User: My target is a bacterial antibiotic biosynthesis monooxygenase, and my starting design is a 92-residue minibinder.

Target: MIALWVSVKIKPEKRAEFLEIIKHDAEHSVADEPGCFRFEVLEDSEEPNHFYFNEVYKDQDALAHHRTTPHFKLWADKNPELLAAPVGRTLANIEIAEHKH

Starting design: SMEQLREIGRQVVHAYLAEIAGFAPKVREFIVDFFLEKAPTASPEEQEQFLRELRELAREGGDNPDDVVFLAKEMLTNFAYEKRRLEEALRQ

Here is the predicted structure of the unmutated complex.
């Protein structure tokens, strides 16, 4: 399994539109993509409108599939208007996955 | 068809616009030109040459070469995935 962490900074006046679009992306990613195991949207605890996406996929093909979906493409279409800065990203293998039962 | 492969290139560039926007202009242009013009017919050897040249451009432009090459490799994987989907669809 792989994890993709994305760091985005959103224009303050675009916050509401961003949350609507990314909620749609996250909900459909988990519901409609068998290879998407997690899509969390977090906001930095100190910096308003600085968000993180915590995405988990089965493998590289599942991540590639995600980028072909209508819900991802909506985000890709709109994000130039929403972003205040270039995105940051980190891709990693999940080596340890402990969860509270 | 070649037109469908070129469309895949456009879609991959579109899917990664947010990520490449932070790179130096020459680095961005080199990535975009490769995926729009060369990726449809690029051999594995041509892909490796693209990555080598991209690493040098990133270094010259002040970008982290490892970050730039890593992203370009993911874009190549995405292109290959879409091409496989197209080829499977055409078989039916």
């Amino acid at each position: 399994m792989i994890a993709l962490w994305v760091s985005v900074k959103i224009k303050p006046e675009k916050r509401a539109e961003f949350l609507e679009i990314i909620k749609h992306d996250a909900e459909h990613s988990v519901a409609d993509e068998p290879g998407c195991f997690r899509f969390e949207v977090l906001e930095d605890s100190e910096e308003p409108n600085h968000f993180y996406f915590n995405e988990v996929y089965k493998d590289q093909d599942a991540l590639a599939h995600h980028r072909t979906t209508p819900h991802f493409k909506l985000w890709a279409d709109k994000n130039p208007e929403l972003l205040a800065a270039p995105v940051g990203r980190t891709l990693a293998n999940i080596e340890i996955a402990e969860h509270k039962h | 068809s070649m037109e469908q492969l070129r469309e895949i290139g456009r879609q991959v560039v579109h899917a990664y616009l947010a990520e490449i926007a932070g790179f130096a202009p020459k680095v961005r242009e080199f990535i975009v030109d490769f995926f729009l013009e060369k990726a449809p017919t690029a051999s594995p050897e041509e892909q490796e040459q693209f990555l080598r040249e991209l690493r040098e451009l990133a270094r010259e432009g002040g970008d982290n070469p490892d970050d730039v090459v890593f992203l370009a490799k993911e874009m190549l994987t995405n292109f290959a995935y879409e091409k496989r989907r197209l080829e499977e669809a055409l078989r039916q």

How does the binder sit?

Advisor: It uses two helices. On helix 1, H14 lies against target A76 and D77, while A15, Y16, A18 and E19 together cover target R67, F72, V87 and R89. On helix 4, F70, L71 and E74 meet the target strand carrying R89 and L91. Farther along, binder N78, Y81, E82, R84 and R85 follow the target helix from D61 to T68. All structures and binding effects here are computed estimates that only experiments could confirm.

User: The first trial is Q4→L in binder helix 1, where the glutamine has no steady target contact. Is the variant expected to keep, gain or lose binding?

Advisor: It is likely to gain binding, and becomes the current lead. The leucine makes no lasting contact either, so the interface does not explain the gain.

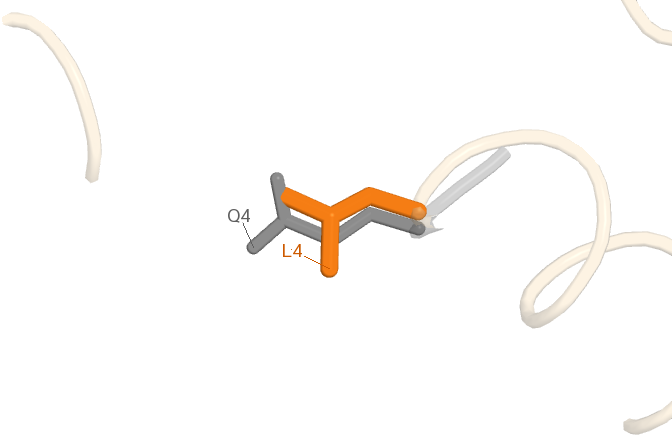
Q4→L, with no target residue near enough to draw; close-ups show the old side chain in gray, the new in orange and target residues in blue. The close-ups each come from a single predicted structure, whose polar contacts are dashed; the text counts only contacts that most of the models share.

User: Binder Y16 rests against target R67. With Y16→T, would you predict a stronger or weaker binder than the current lead?

Advisor: Much weaker, with no reliable bound arrangement. Threonine is short and branched, and probably cannot replace the broad surface that tyrosine offers the arginine.

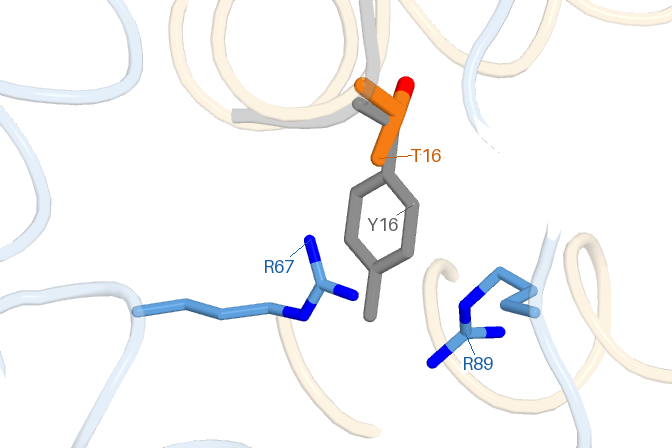
Y16→T beside target R67 and R89.

User: On helix 4, N78 touches target A64. True or false: N78→I weakens predicted binding.

Advisor: True, and greatly. The binder can no longer be placed with confidence. A branched, nonpolar side chain may fit poorly this close to the target helix.

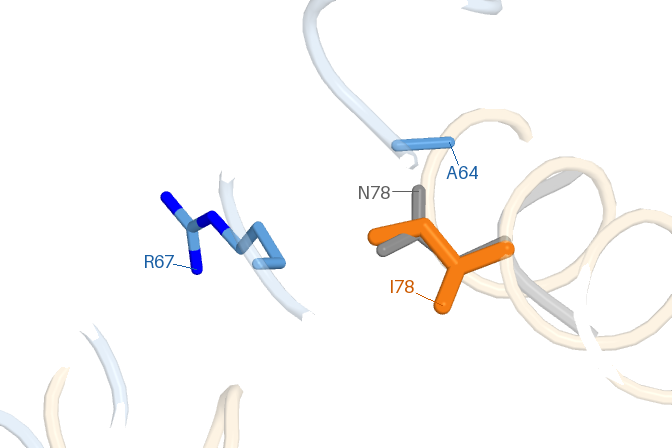
N78→I beside target A64 and R67.

User: Binder H14 lies against target A76 and D77, hydrogen-bonding to the latter. Is H14→S a neutral change for binding?

Advisor: No, it is predicted to be very detrimental, leaving no dependable pose. Serine can form hydrogen bonds, but is probably too short to reach the aspartate or cover the same surface.

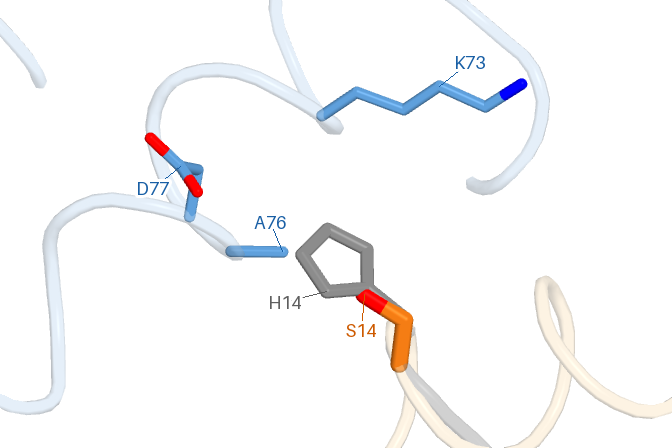
H14→S with target K73, A76 and D77.

User: H14→E replaces that same partner of target D77. Should the variant keep, gain or lose binding?

Advisor: It is likely to lose a great deal, and no convincing complex emerges. Glutamate lacks the ring and would put a negative charge beside target D77, plausibly trading a hydrogen bond for repulsion.

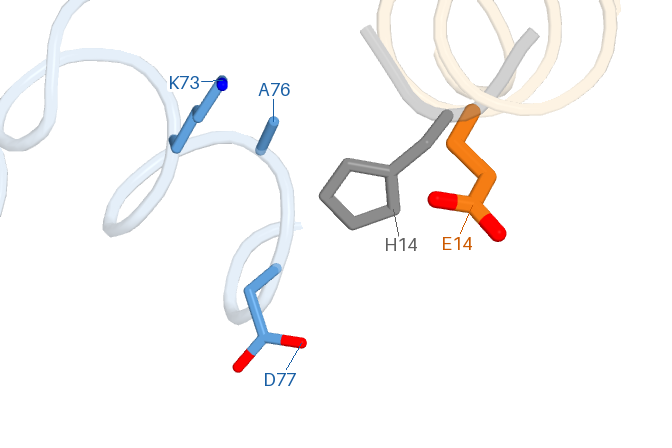
H14→E with target K73, A76 and D77.

User: On helix 4, E74 forms a salt bridge with target R89. Binder Y81 covers target D61, A64, H65 and T68, and hydrogen-bonds to that histidine. Would E74→K with Y81→M give a stronger or weaker binder?

Advisor: Far weaker in the prediction, with no trustworthy placement. Lysine reverses the charge facing an arginine, and methionine lacks tyrosine's ring and hydroxyl. Either could hurt, and this trial cannot separate them.

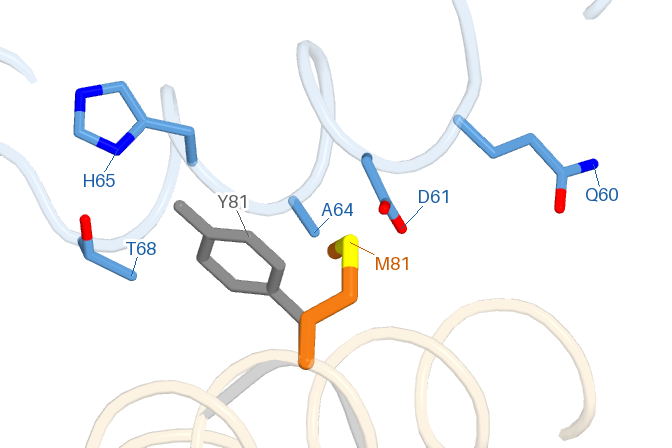
Y81→M laid onto the earlier design's pose, with target Q60, D61, A64, H65 and T68.

User: True or false: E74→K alone, replacing the acid paired with target R89, weakens predicted binding.

Advisor: True, it becomes far weaker, again without a reliable pose. Losing the salt bridge and placing a positive charge near target R67 and R89 is the likely cause. This change suffices for a large loss, so the effect of Y81→M remains unknown.

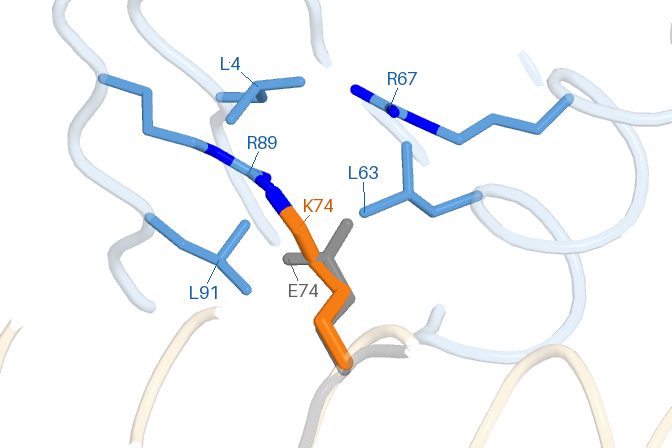
E74→K laid onto the earlier design's pose, near target L63, R67, R89 and L91.

User: Back at the histidine facing target A76 and D77, is H14→M neutral?

Advisor: No, it is computed to be highly detrimental, and the binder's position becomes uncertain. Methionine offers bulk but no hydrogen bond donor. Since serine and glutamate also fare badly, the site seems to need histidine's combination of shape and polarity.

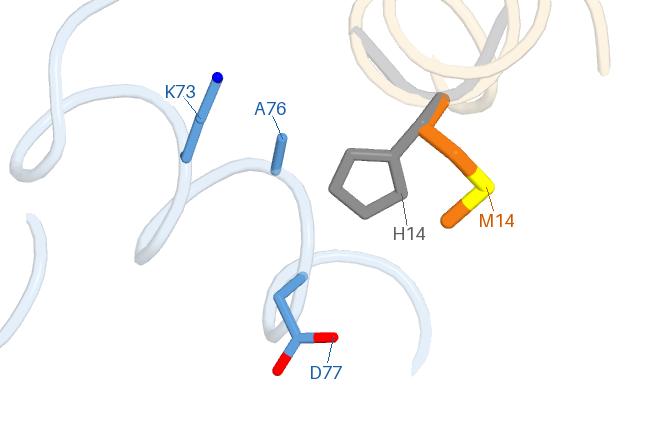
H14→M with target K73, A76 and D77.

User: E82, on helix 4, sits against target T68. Is E82→Q expected to keep, gain or lose binding?

Advisor: It is likely to gain substantially, and joins Q4→L in the current lead. Glutamine still touches target T68, and binder N78 gains a hydrogen bond to the backbone of target A64. Meanwhile, binder A15 loses contact with target F72, and binder R85 loses its hydrogen bond to target T68. Removing the charge may let helix 4 settle better, though these mixed shifts do not fully explain so large a gain.

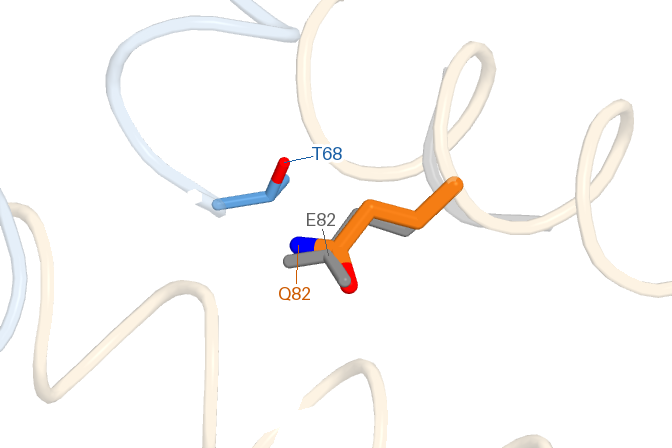
E82→Q beside target T68.

User: Binder E19 now forms salt bridges with target R67 and R89 and leans on target V87 and R89. K26, on helix 2, has no stable target contact. Would E19→D with K26→E bind more strongly or more weakly?

Advisor: More strongly, by prediction, so both enter the current lead. Aspartate keeps both salt bridges but gives up the packing, and binder E74 gains contact with target L63. Binder E26 stays out of the interface. The shorter acid may suit the arginine pair, or the added negative charge may help, but neither change can be credited alone.

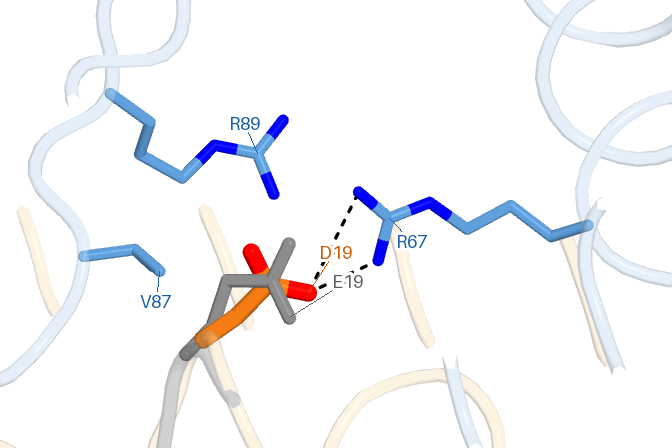
E19→D with target R67, V87 and R89.

User: True or false: Y16→Q, replacing the ring against target R67, weakens predicted binding.

Advisor: True, it becomes weaker. Glutamine still touches target R67, but that arginine loses its bonds to binder D19 and the A15 backbone, pairing with binder E74 instead. E74 leaves target L63, while A15 regains target F72. Together with the threonine result, this suggests that the ring helps hold the arginine in place.

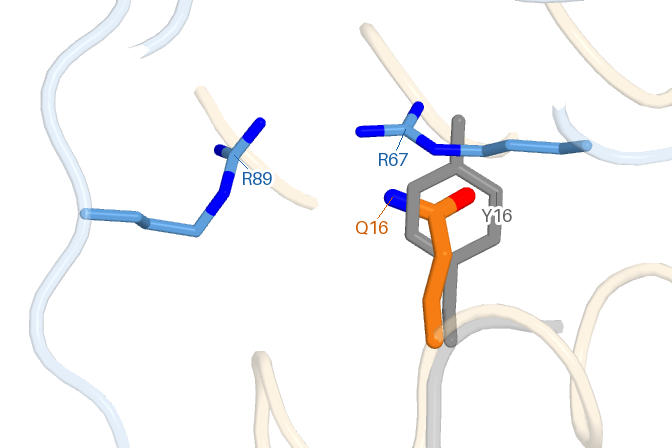
Y16→Q beside target R67 and R89.

User: Q49, on binder helix 3, has no regular contact with the target. Is Q49→R neutral?

Advisor: Yes, predicted binding is about the same, and the change is not kept. The arginine also finds no target partner, which probably explains the indifference.

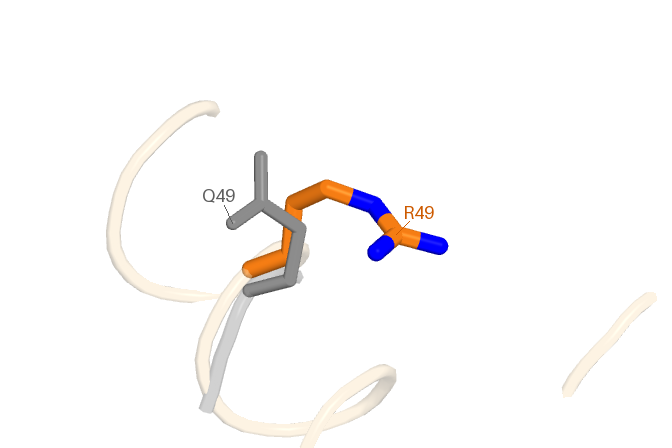
Q49→R, with no target residue close enough to draw.

User: Binder L71 rests on target R89, while binder N78 touches target A64 and bonds to its backbone. Should L71→F with N78→P keep, gain or lose binding?

Advisor: It is likely to lose heavily, with no credible bound pose. Proline cannot donate that hydrogen bond and tends to disrupt helices, making it a natural suspect. However, the larger phenylalanine may also contribute.

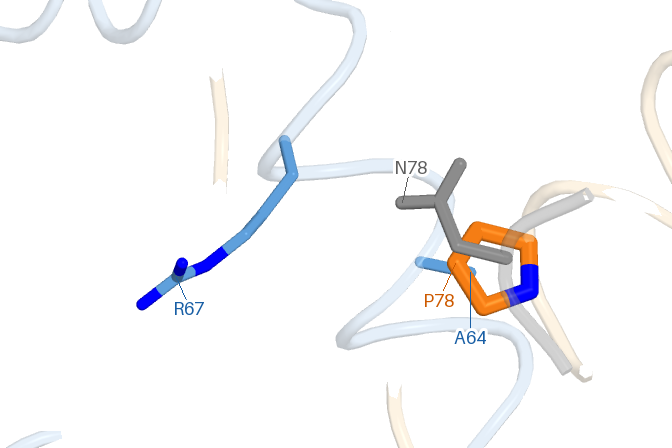
N78→P laid onto the earlier design's pose, with target A64 and R67.

User: A80 is on binder helix 4 but has no steady target contact. Would A80→D make a stronger or weaker binder?

Advisor: Neither; modelled binding is comparable, so the current lead stands. The aspartate does not engage the target. Binder A18 loses contact with target V87, apparently at little cost.

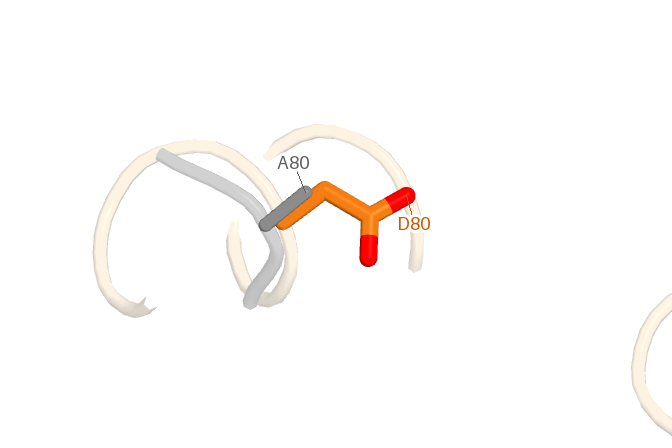
A80→D, with no target residue near enough to show.

User: True or false: L71→G, at the leucine lying against target R89, weakens predicted binding.

Advisor: True, it becomes weaker. Glycine makes no lasting target contact, and binder E74 slips away from target L63. Lost packing and a more flexible helix are both plausible reasons.

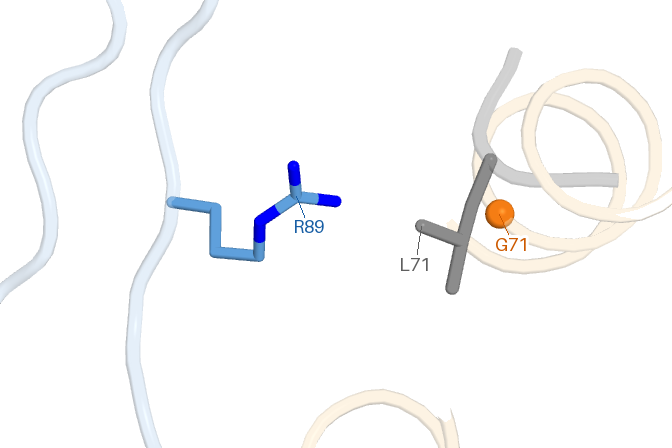
L71→G beside target R89.

User: In the current lead, Q11 on helix 1 hydrogen-bonds to target K73, and R85 on helix 4 just grazes target H65. Is Q11→H with R85→L neutral?

Advisor: No, the pair is predicted to be detrimental. Histidine only brushes target K73, and leucine has no consistent target contact. The missing hydrogen bond may matter, but the two effects are not separated.

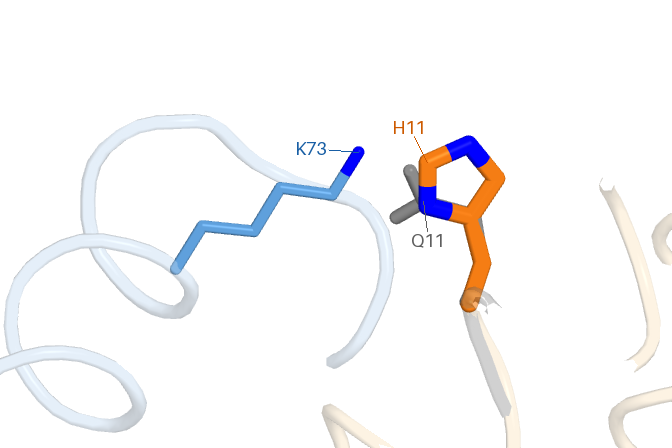
Q11→H beside target K73.

User: Binder A15 hydrogen-bonds through its backbone to target R67, and binder F70 meets target L91. Is A15→L with F70→H expected to keep, gain or lose binding?

Advisor: It is likely to lose binding. Leucine keeps the backbone bond and adds packing against target R67, F72 and K73, while histidine loses touch with target L91. The lost hydrophobic contact may outweigh the additions, or the leucine itself may crowd the interface.

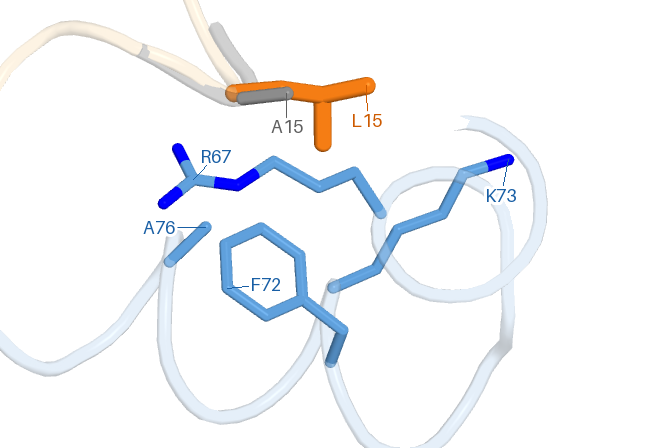
A15→L with target R67, F72, K73 and A76.

User: Binder E74 touches target L63 and forms a salt bridge with target R89. Would E74→D give a stronger or weaker binder?

Advisor: Much weaker, according to the prediction. Aspartate only skims target L63, and the salt bridge is gone. The charge is unchanged, so alongside the lysine result this suggests that the position needs both negative charge and reach.

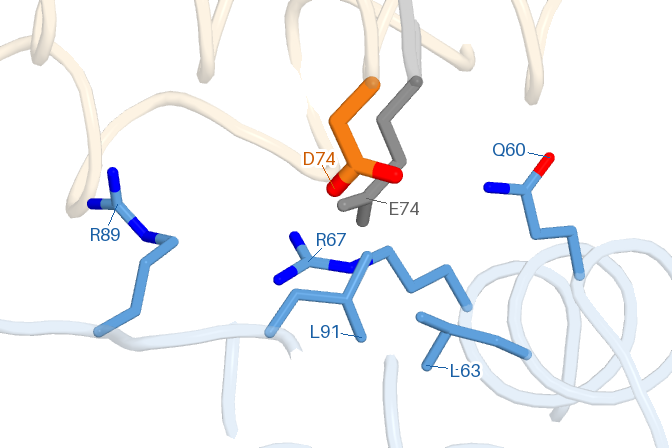
E74→D with target Q60, L63, R67, R89 and L91.

User: Which design is best overall?

Advisor: The one carrying Q4→L, E19→D, K26→E and E82→Q. It is predicted to bind far better than the start, with a confidently modelled interface.

Final design: SMELLREIGRQVVHAYLADIAGFAPEVREFIVDFFLEKAPTASPEEQEQFLRELRELAREGGDNPDDVVFLAKEMLTNFAYQKRRLEEALRQ

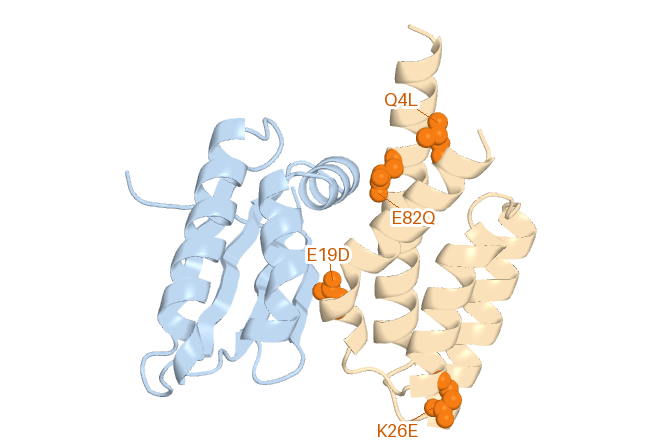
The final complex, with the target in pale blue, the binder in pale orange and side chains that differ from the start as orange spheres.

User: What does this target want from a binder?

Advisor: The predictions favor acids facing target R67 and R89, with their length suited to the position. Either acid can reach both arginines from binder position 19, whereas 74 favors the longer glutamate. Around these salt bridges, they favor the ring of binder Y16 against target R67 and the nonpolar bulk of binder L71 against target R89.

Along the target's helices, they favor histidine at binder position 14 for target D77, asparagine at 78 for the backbone of target A64, and neutral glutamine at 82 beside target T68. Binder Q11, F70 and Y81 look worth keeping, though each is changed only as part of a pair. The salt bridge from binder R84 to target D61 is untested.

The predictions argue against reversing the charge or shortening the side chain at binder position 74, removing the rings at 14 and 16, or placing glycine at 71. At 78, they disfavor isoleucine and probably proline.